An exposed strand edge poses a chemical problem: its backbone offers hydrogen bonds, but a partner must displace water and accommodate the surrounding side chains to use them. On this target, a PilZ domain-containing protein from Myxococcia, the strand and its neighbouring loops mix acidic and basic residues with small nonpolar patches.

The target sequence is: MEGKRERRRRVRVPLEVEAREVVPRGQGPVQARDISELGIRYEQSAFAPRIDGDQVLLQFHLPGDPEPIEIEAMIADERCLARTSETRATFLWPRPDDARRIREYVAARVGERKSGRP

The starting design, a 92-residue minibinder, is: MEFELTEVVPIEGKVGSLYELLFYAAARLEDLGLDFEKDGVEYRVSKDDDGRVTATLESPTVRVTVVAFREPETGESHPYRKELAKRLAAAQ

A model of the two together, with the target as the first chain:
């Protein structure tokens, strides 16, 4: 059980939605690419590096869900190539409801892959 | 690639964020005559599981890689980090 839960938390599924880094800087929109129970990967146009730290507040919607998710995350990796940056961030202190919604979203996508494969 | 520099930062040897190390590396690029934004400099910053931080900045002719040790000590100020942050804030 413990090992299966830990592996499941690292499973990433596609998430193609517009998101925002709303704190500490009101930067323009970013494009989420995938998500797991532990974190999110997203892309954006080239920009100035973050002066005040590597913690962000992210806001986005899961597909088909009108209620936004607002979640703090710590940036663990960022690469800027050809004026596009790719950021990987690990969630911090998610609200229980947001954590549950992300977990259920990921589980549903994993279940779809299993049931949709021959 | 005409010039490559790899540097381990000996600031006892901690940074408060990935971007503090990136700002240090950008200052080294300026010492080489390159402008971070105008010269199309690409970058990567990362922290591994041990808290070791690496910043790499690269242009067509120069690569700078800077490594710092673990997370900063609470309650201590590092003069370089604060000074660099002030310079970048003033430039905006």
């Amino acid at each position: 059980m413990e090992g299966k839960r830990e592996r499941r938390r690292r499973v990433r599924v596609p998430l193609e939605v517009e998101a925002r880094e709303v704190v500490p800087r009101g930067q323009g929109p970013v494009q989420a690419r995938d998500i797991s129970e532990l974190g999110i990967r997203y892309e954006q146009s080239a920009f100035a590096p973050r002066i005040d730290g590597d913690q962000v507040l992210l806001q986005f919607h899961l597909p088909g869900d009108p209620e936004p998710i607002e979640i703090e995350a710590m940036i663990a990796d960022e690469r800027c190539l050809a004026r596009t940056s790719e950021t990987r961030a690990t969630f911090l202190w998610p609200r229980p409801d947001d954590a549950r919604r992300i977990r259920e979203y990921v589980a549903a996508r994993v279940g779809e892959r299993k049931s949709g494969r021959p | 690639m005409e010039f490559e520099l790899t540097e381990v930062v000996p600031i006892e040897g901690k940074v408060g964020s990935l971007y503090e190390l990136l700002f240090y590396a950008a200052a080294r690029l300026e010492d080489l005559g390159l402008d971070f934004e105008k010269d199309g400099v690409e970058y990567r910053v990362s922290k591994d599981d041990d808290g070791r931080v690496t910043a790499t900045l690269e242009s067509p002719t120069v690569r700078v890689t800077v490594v710092a040790f673990r997370e900063p000590e609470t309650g201590e100020s590092h003069p370089y980090r604060k000074e660099l942050a002030k310079r970048l804030a003033a430039a905006q």

All structures and binding outcomes here are computed, and none has been tested by experiment. The binder's second strand, around residues 42 to 47, pairs with the target's strand at Ala76, Glu78 and Cys80. Its first helix lies against the target loop from Pro49 to Asp54. Each mutant is made from and compared with the reference, the best design so far, and mutations always name binder residues.

## Arg44→His

Is Arg44→His worth synthesizing for tighter binding? Probably not; predicted binding looks unchanged. Arg44 forms a salt bridge with the target's Asp77, but also lies against the target's like-charged Arg79. Histidine hydrogen-bonds to Asp77 and keeps the packing on Arg79. Losing both an attraction and a repulsion may be an even trade, and the starting design remains the reference.

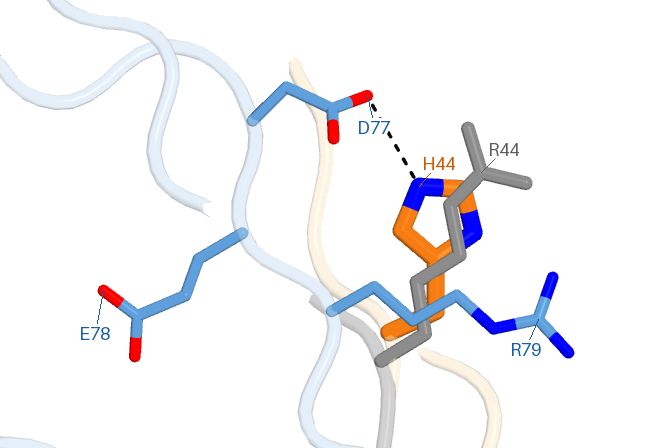
Arg44→His beside Asp77, Glu78 and Arg79, with the old side chain gray, the new one orange and target residues blue. These views use one predicted model apiece and draw its polar contacts as dashes; the discussion ignores those that don't recur across predictions.

## Tyr43→Ile + Val45→Leu

Is Tyr43→Ile + Val45→Leu favourable or unfavourable for binding? Strongly unfavourable, the prediction says, and no reliable complex emerges. Tyr43 hydrogen-bonds to the target's Glu78 and pairs its backbone with Cys80, while Val45 pairs with and packs against Glu78. Isoleucine lacks tyrosine's ring and hydroxyl, and leucine changes the neighbouring shape. Either could be responsible, and neither is kept.

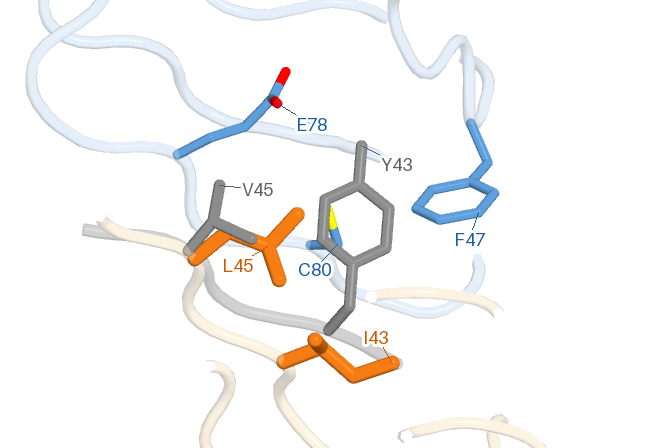
Tyr43→Ile + Val45→Leu with the target's Phe47, Glu78 and Cys80.

## Tyr19→Gln + Glu42→Met

Does binding get worse or better with Tyr19→Gln + Glu42→Met? Much worse, most likely. Tyr19 reaches from the helix to hydrogen-bond with the target's Arg50 and Glu78, and rests against Pro49, Asp54 and Ile75. Glu42 hydrogen-bonds to the backbone of the target's Ala82, which methionine's side chain is poorly suited to do. The mutant's placement is uncertain, and the two effects cannot be separated here.

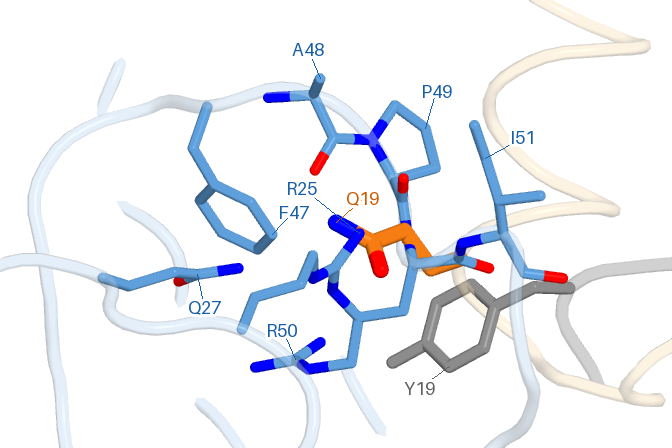
Tyr19→Gln laid onto the earlier design's pose, near the target's Phe47, Pro49, Arg50 and Ile51.

## Leu18→Arg

Is binding preserved, improved or reduced following Leu18→Arg? It is predicted to be greatly reduced, with no settled binding mode. Leu18, on the first helix, makes a backbone hydrogen bond to the target's Asp54 and packs against Asp54 and Ile75. A positive charge might seem suitable beside an aspartate, but the position probably needs a compact nonpolar group against Ile75.

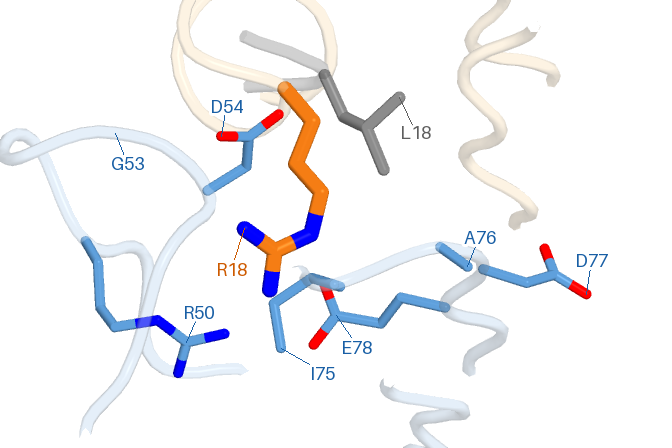
Leu18→Arg among target residues including Asp54, Ile75 and Asp77.

## Tyr43→Leu + Ser46→Asp

Does Tyr43→Leu + Ser46→Asp disrupt association with the target? Yes, severely, according to the model, which cannot place the binder with confidence. Leucine has no hydroxyl to offer the target's Glu78. Ser46 sits against the target's Asp77, so aspartate there could bring negative charges together. Both explanations are plausible, and this mutant tests neither alone.

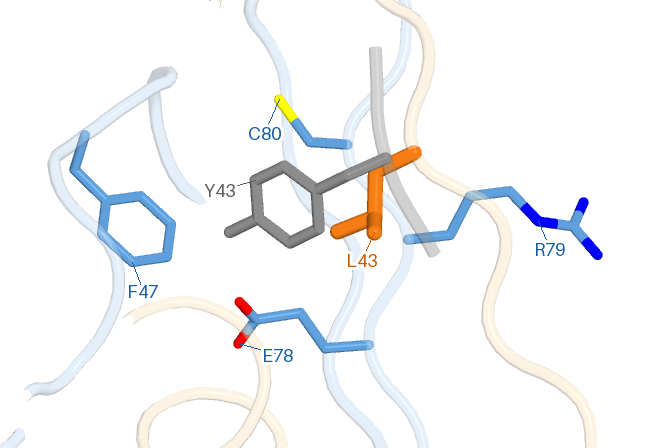
Tyr43→Leu laid onto the earlier design's pose, beside the target's Phe47, Glu78, Arg79 and Cys80.

## Val45→Leu

What is the likely effect of Val45→Leu alone? Likely a loss in binding, less severe than when it is paired with Tyr43→Ile, though the pose is still uncertain. Val45 lies in the middle of the strand pairing, opposite the target's Glu78. Valine branches close to the backbone and favours strand geometry; the longer leucine may support that geometry less well or crowd its neighbours.

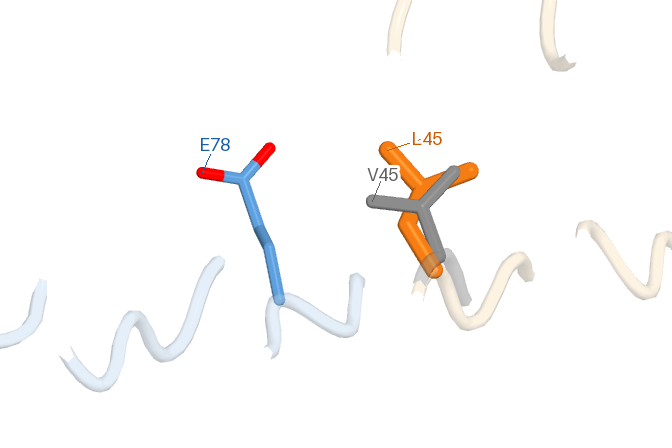
Val45→Leu next to the target's Glu78.

## Lys47→Ile

Is Lys47→Ile worth making if the goal is tighter binding? Yes, likely worth it, as predicted binding improves. Lys47 meets the target's Ala76 through a backbone hydrogen bond. Isoleucine keeps that bond and adds packing on Ala76, plausibly because a strand-favouring, nonpolar side chain suits the small alanine. Elsewhere, the binder's Arg70 gains a salt bridge with the target's Asp54. This mutant becomes the reference, and Ile47 is carried forward.

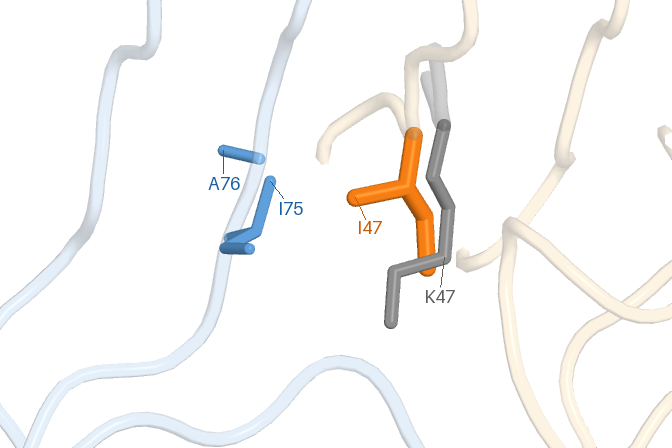
Lys47→Ile beside the target's Ile75 and Ala76.

## Leu22→Phe + Tyr43→Val

Does Leu22→Phe + Tyr43→Val count as favourable or unfavourable? The computed outcome is very unfavourable, without a credible docked arrangement. In the current reference, both residues touch the target's Pro49, and Tyr43 also contacts Phe47, Glu78 and Cys80. Valine favours strands but cannot span that surface, while phenylalanine may crowd the proline. Their separate costs are unknown.

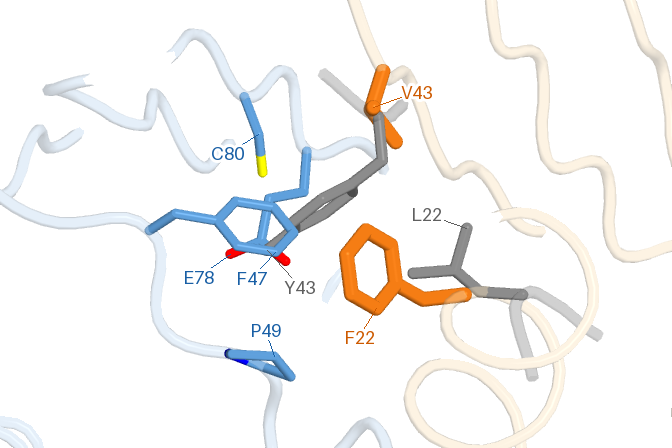
Leu22→Phe + Tyr43→Val with the target's Phe47, Pro49, Glu78 and Cys80.

## Tyr19→Arg + Phe23→Tyr

Would binding be worse or better with Tyr19→Arg + Phe23→Tyr? Far worse, most likely, and the binder's position becomes doubtful. Arginine at 19 could in principle pair with the target's Glu78, but it gives up the ring and brings positive charge near Arg50. Phe23 rests on the target's Ile51, where an added hydroxyl may be unwelcome. The loss cannot be assigned to either mutation.

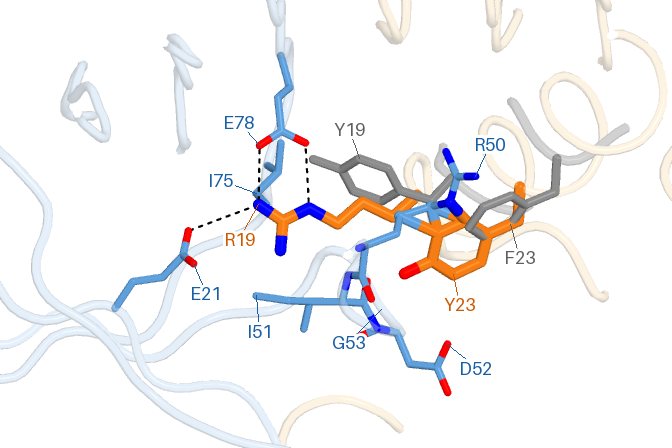
Tyr19→Arg + Phe23→Tyr among target residues including Arg50, Ile51, Ile75 and Glu78.

## Phe23→Trp + Tyr43→Arg

Does Phe23→Trp + Tyr43→Arg preserve, improve or reduce binding? It sharply reduces predicted binding and leaves no trustworthy structure of the complex. Tryptophan asks for more room than Phe23 occupies beside the target's Ile51. Arginine replaces the ring that lies against the target's Phe47, Pro49 and Cys80 with a flexible, charged chain. Either change could spoil the fit.

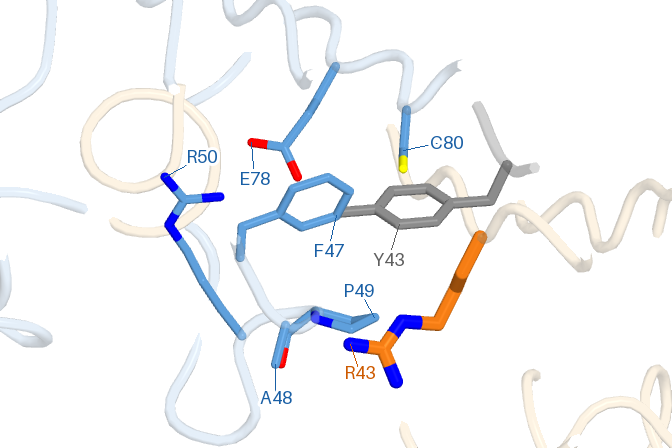
Tyr43→Arg laid onto the earlier design's pose, near the target's Phe47, Pro49, Glu78 and Cys80.

## Tyr19→Gln

Does Tyr19→Gln on its own disrupt association? Yes, the model predicts a large disruption and finds no dependable pose, even with Glu42 intact. Tyr19 bridges the target's loop and strand by bonding to Arg50 and Glu78. Glutamine can form hydrogen bonds too, but it is shorter and lacks a broad, flat face. Polarity alone therefore seems insufficient here.

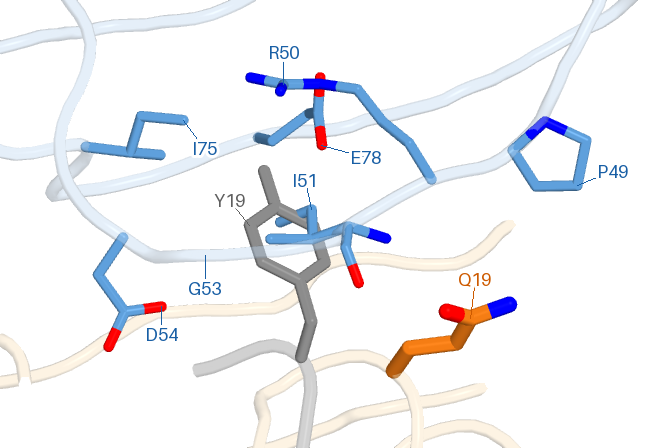
Tyr19→Gln with target residues including Pro49, Arg50, Asp54, Ile75 and Glu78.

## Phe23→Ala + Leu34→Ala

What should we expect from Phe23→Ala + Leu34→Ala? Likely a heavy loss in binding, with the interface left unresolved. Alanine at 23 removes the ring that touches the target's Ile51. Leu34 lies in a binder loop and makes no consistent contact with the target, so contacts cannot explain any part it plays. Trimming these large hydrophobic residues might also loosen the binder's own fold.

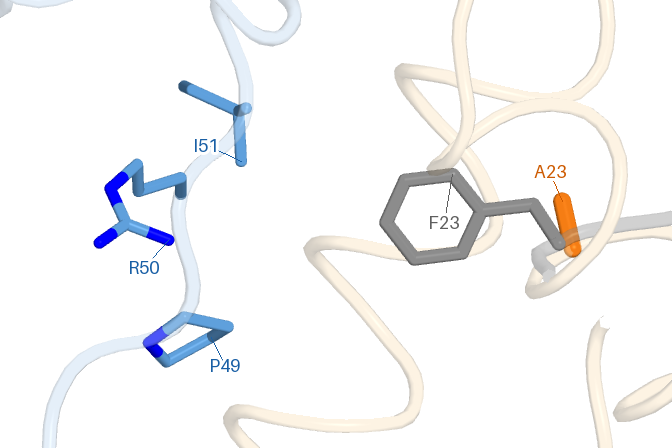
Phe23→Ala beside the target's Pro49, Arg50 and Ile51.

## Leu18→Tyr

Is Leu18→Tyr a candidate worth synthesizing? No, it probably binds far more weakly, and its modelled placement is unreliable. In the reference, Leu18 packs on the target's Ile75 while its backbone bonds to Asp54. Tyrosine and arginine differ chemically, yet both are longer than leucine and end in polar groups. Their shared outcome suggests a tight, nonpolar space.

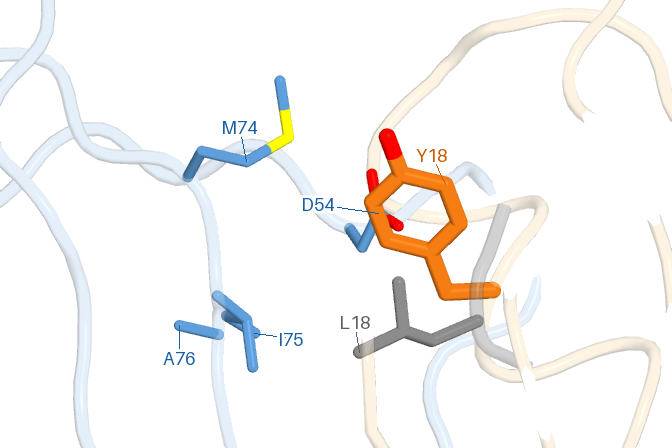
Leu18→Tyr laid onto the earlier design's pose, near the target's Asp54, Met74, Ile75 and Ala76.

## Tyr19→Leu

Is Tyr19→Leu favourable or unfavourable? Highly unfavourable in the prediction, which yields no convincing complex. Leucine could offer nonpolar surface to the target's Pro49 and Ile75, but its side chain cannot hydrogen-bond to Arg50 or Glu78. Taken with the glutamine mutant, this suggests that the site needs tyrosine's combination of ring, reach and hydroxyl.

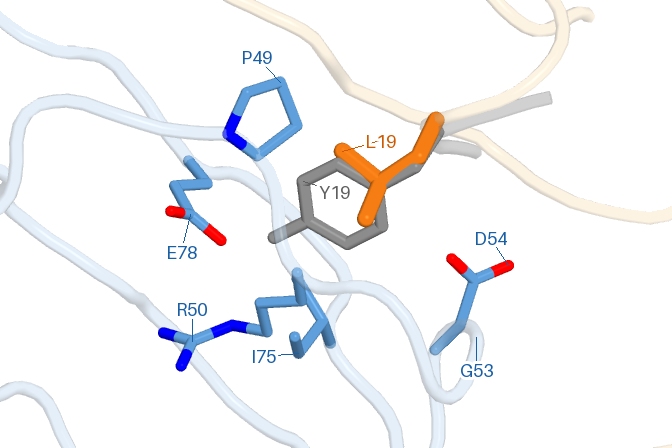
Tyr19→Leu with target residues including Pro49, Arg50, Ile75 and Glu78.

## Tyr43→Arg

Does binding get worse or better with Tyr43→Arg alone? Much worse, most likely, with no well-defined pose, so this mutation is damaging even without Phe23→Trp. The chance of a salt bridge to the target's Glu78 apparently cannot replace the ring's packing on Phe47, Pro49 and Cys80. The mutants with isoleucine, leucine or valine here also lack the ring, though each carries a second mutation.

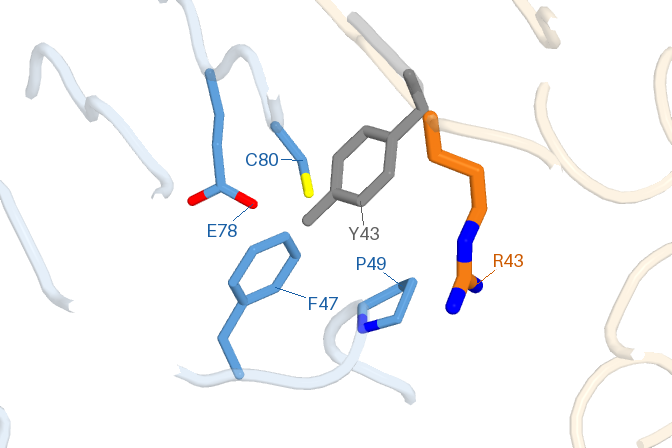
Tyr43→Arg laid onto the earlier design's pose, beside the target's Phe47, Pro49, Glu78 and Cys80.

## Tyr19→Glu + Val45→Leu

Is binding preserved, improved or reduced after Tyr19→Glu + Val45→Leu? Predicted binding is drastically reduced, and where the binder sits is unclear. Glutamate might attract the target's Arg50, but it removes the ring and puts negative charge near Asp54 and Glu78. Val45→Leu, opposite Glu78, is already unfavourable alone in the starting design, so both mutations may contribute.

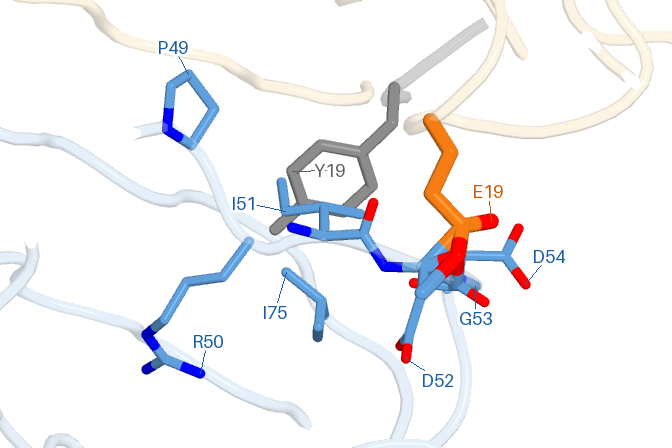
Tyr19→Glu among target residues including Pro49, Arg50, Asp54 and Ile75.

## Gly16→Lys + Arg44→His

Does Gly16→Lys + Arg44→His disrupt association with the target? No, association is predicted to improve. Gly16, in the loop before the first helix, has no persistent target contact, and lysine only grazes the target's Asp54. His44 hydrogen-bonds to the target's Asp77 and Arg79, replacing a salt bridge and a like-charge encounter, while Tyr19 loses its packing on Pro49.

Relief of repulsion and a lysine near an acidic loop could both help. However, Arg44→His alone is neutral in the starting design and Gly16→Lys is untested alone, so the gain belongs to the pair. Both mutations are kept.

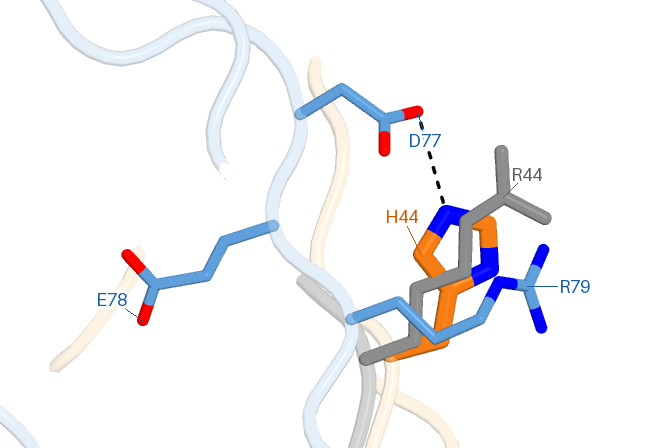
Arg44→His with the target's Asp77, Glu78 and Arg79.

## What the predictions favour

The best design overall carries Gly16→Lys + Arg44→His + Lys47→Ile. It has a confidently modelled interface and is predicted to bind far better than the starting design.

Its sequence is: MEFELTEVVPIEGKVKSLYELLFYAAARLEDLGLDFEKDGVEYHVSIDDDGRVTATLESPTVRVTVVAFREPETGESHPYRKELAKRLAAAQ

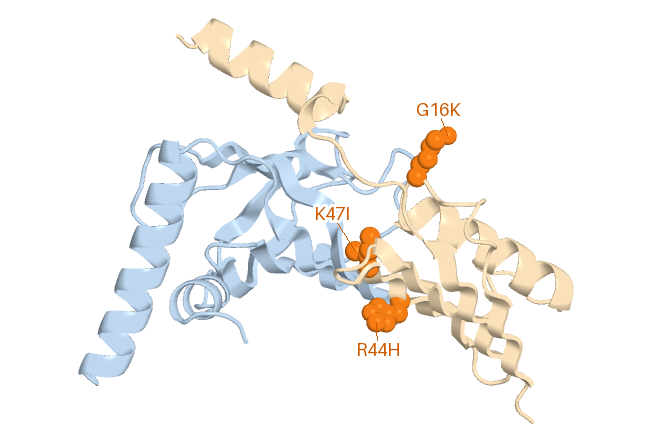
The final complex, with the target pale blue, the binder pale orange and side chains that differ from the start as orange spheres.

The predictions favour a binder that pairs its backbone with the target's Cys80, Glu78 and Ala76 through positions 43, 45 and 47. Along this strand they prefer tyrosine at 43 for packing and a hydrogen bond to Glu78, compact valine at 45, and nonpolar isoleucine at 47. Histidine suits position 44, facing the target's oppositely charged Asp77 and Arg79, with a gain seen only alongside Lys16 and Ile47.

On the helix, they favour leucine at 18 against the target's Ile75, and tyrosine at 19 linking Arg50 to Glu78. Leu22 and Phe23 cover the target's loop and are sensible to retain, although they are changed only in double mutants. The final model also has the binder's Arg70 paired with the target's Asp54, its Glu73, His78 and Tyr80 meeting Gln55, and its Arg81 against Trp93; no mutant tests these positions.

The changes to avoid are replacing either tyrosine, enlarging the side chain at 18 or 45, and giving up close packing merely because an opposite charge lies nearby. The predictions favour keeping the tyrosines and the strand pairing intact while adjusting the side chains around them.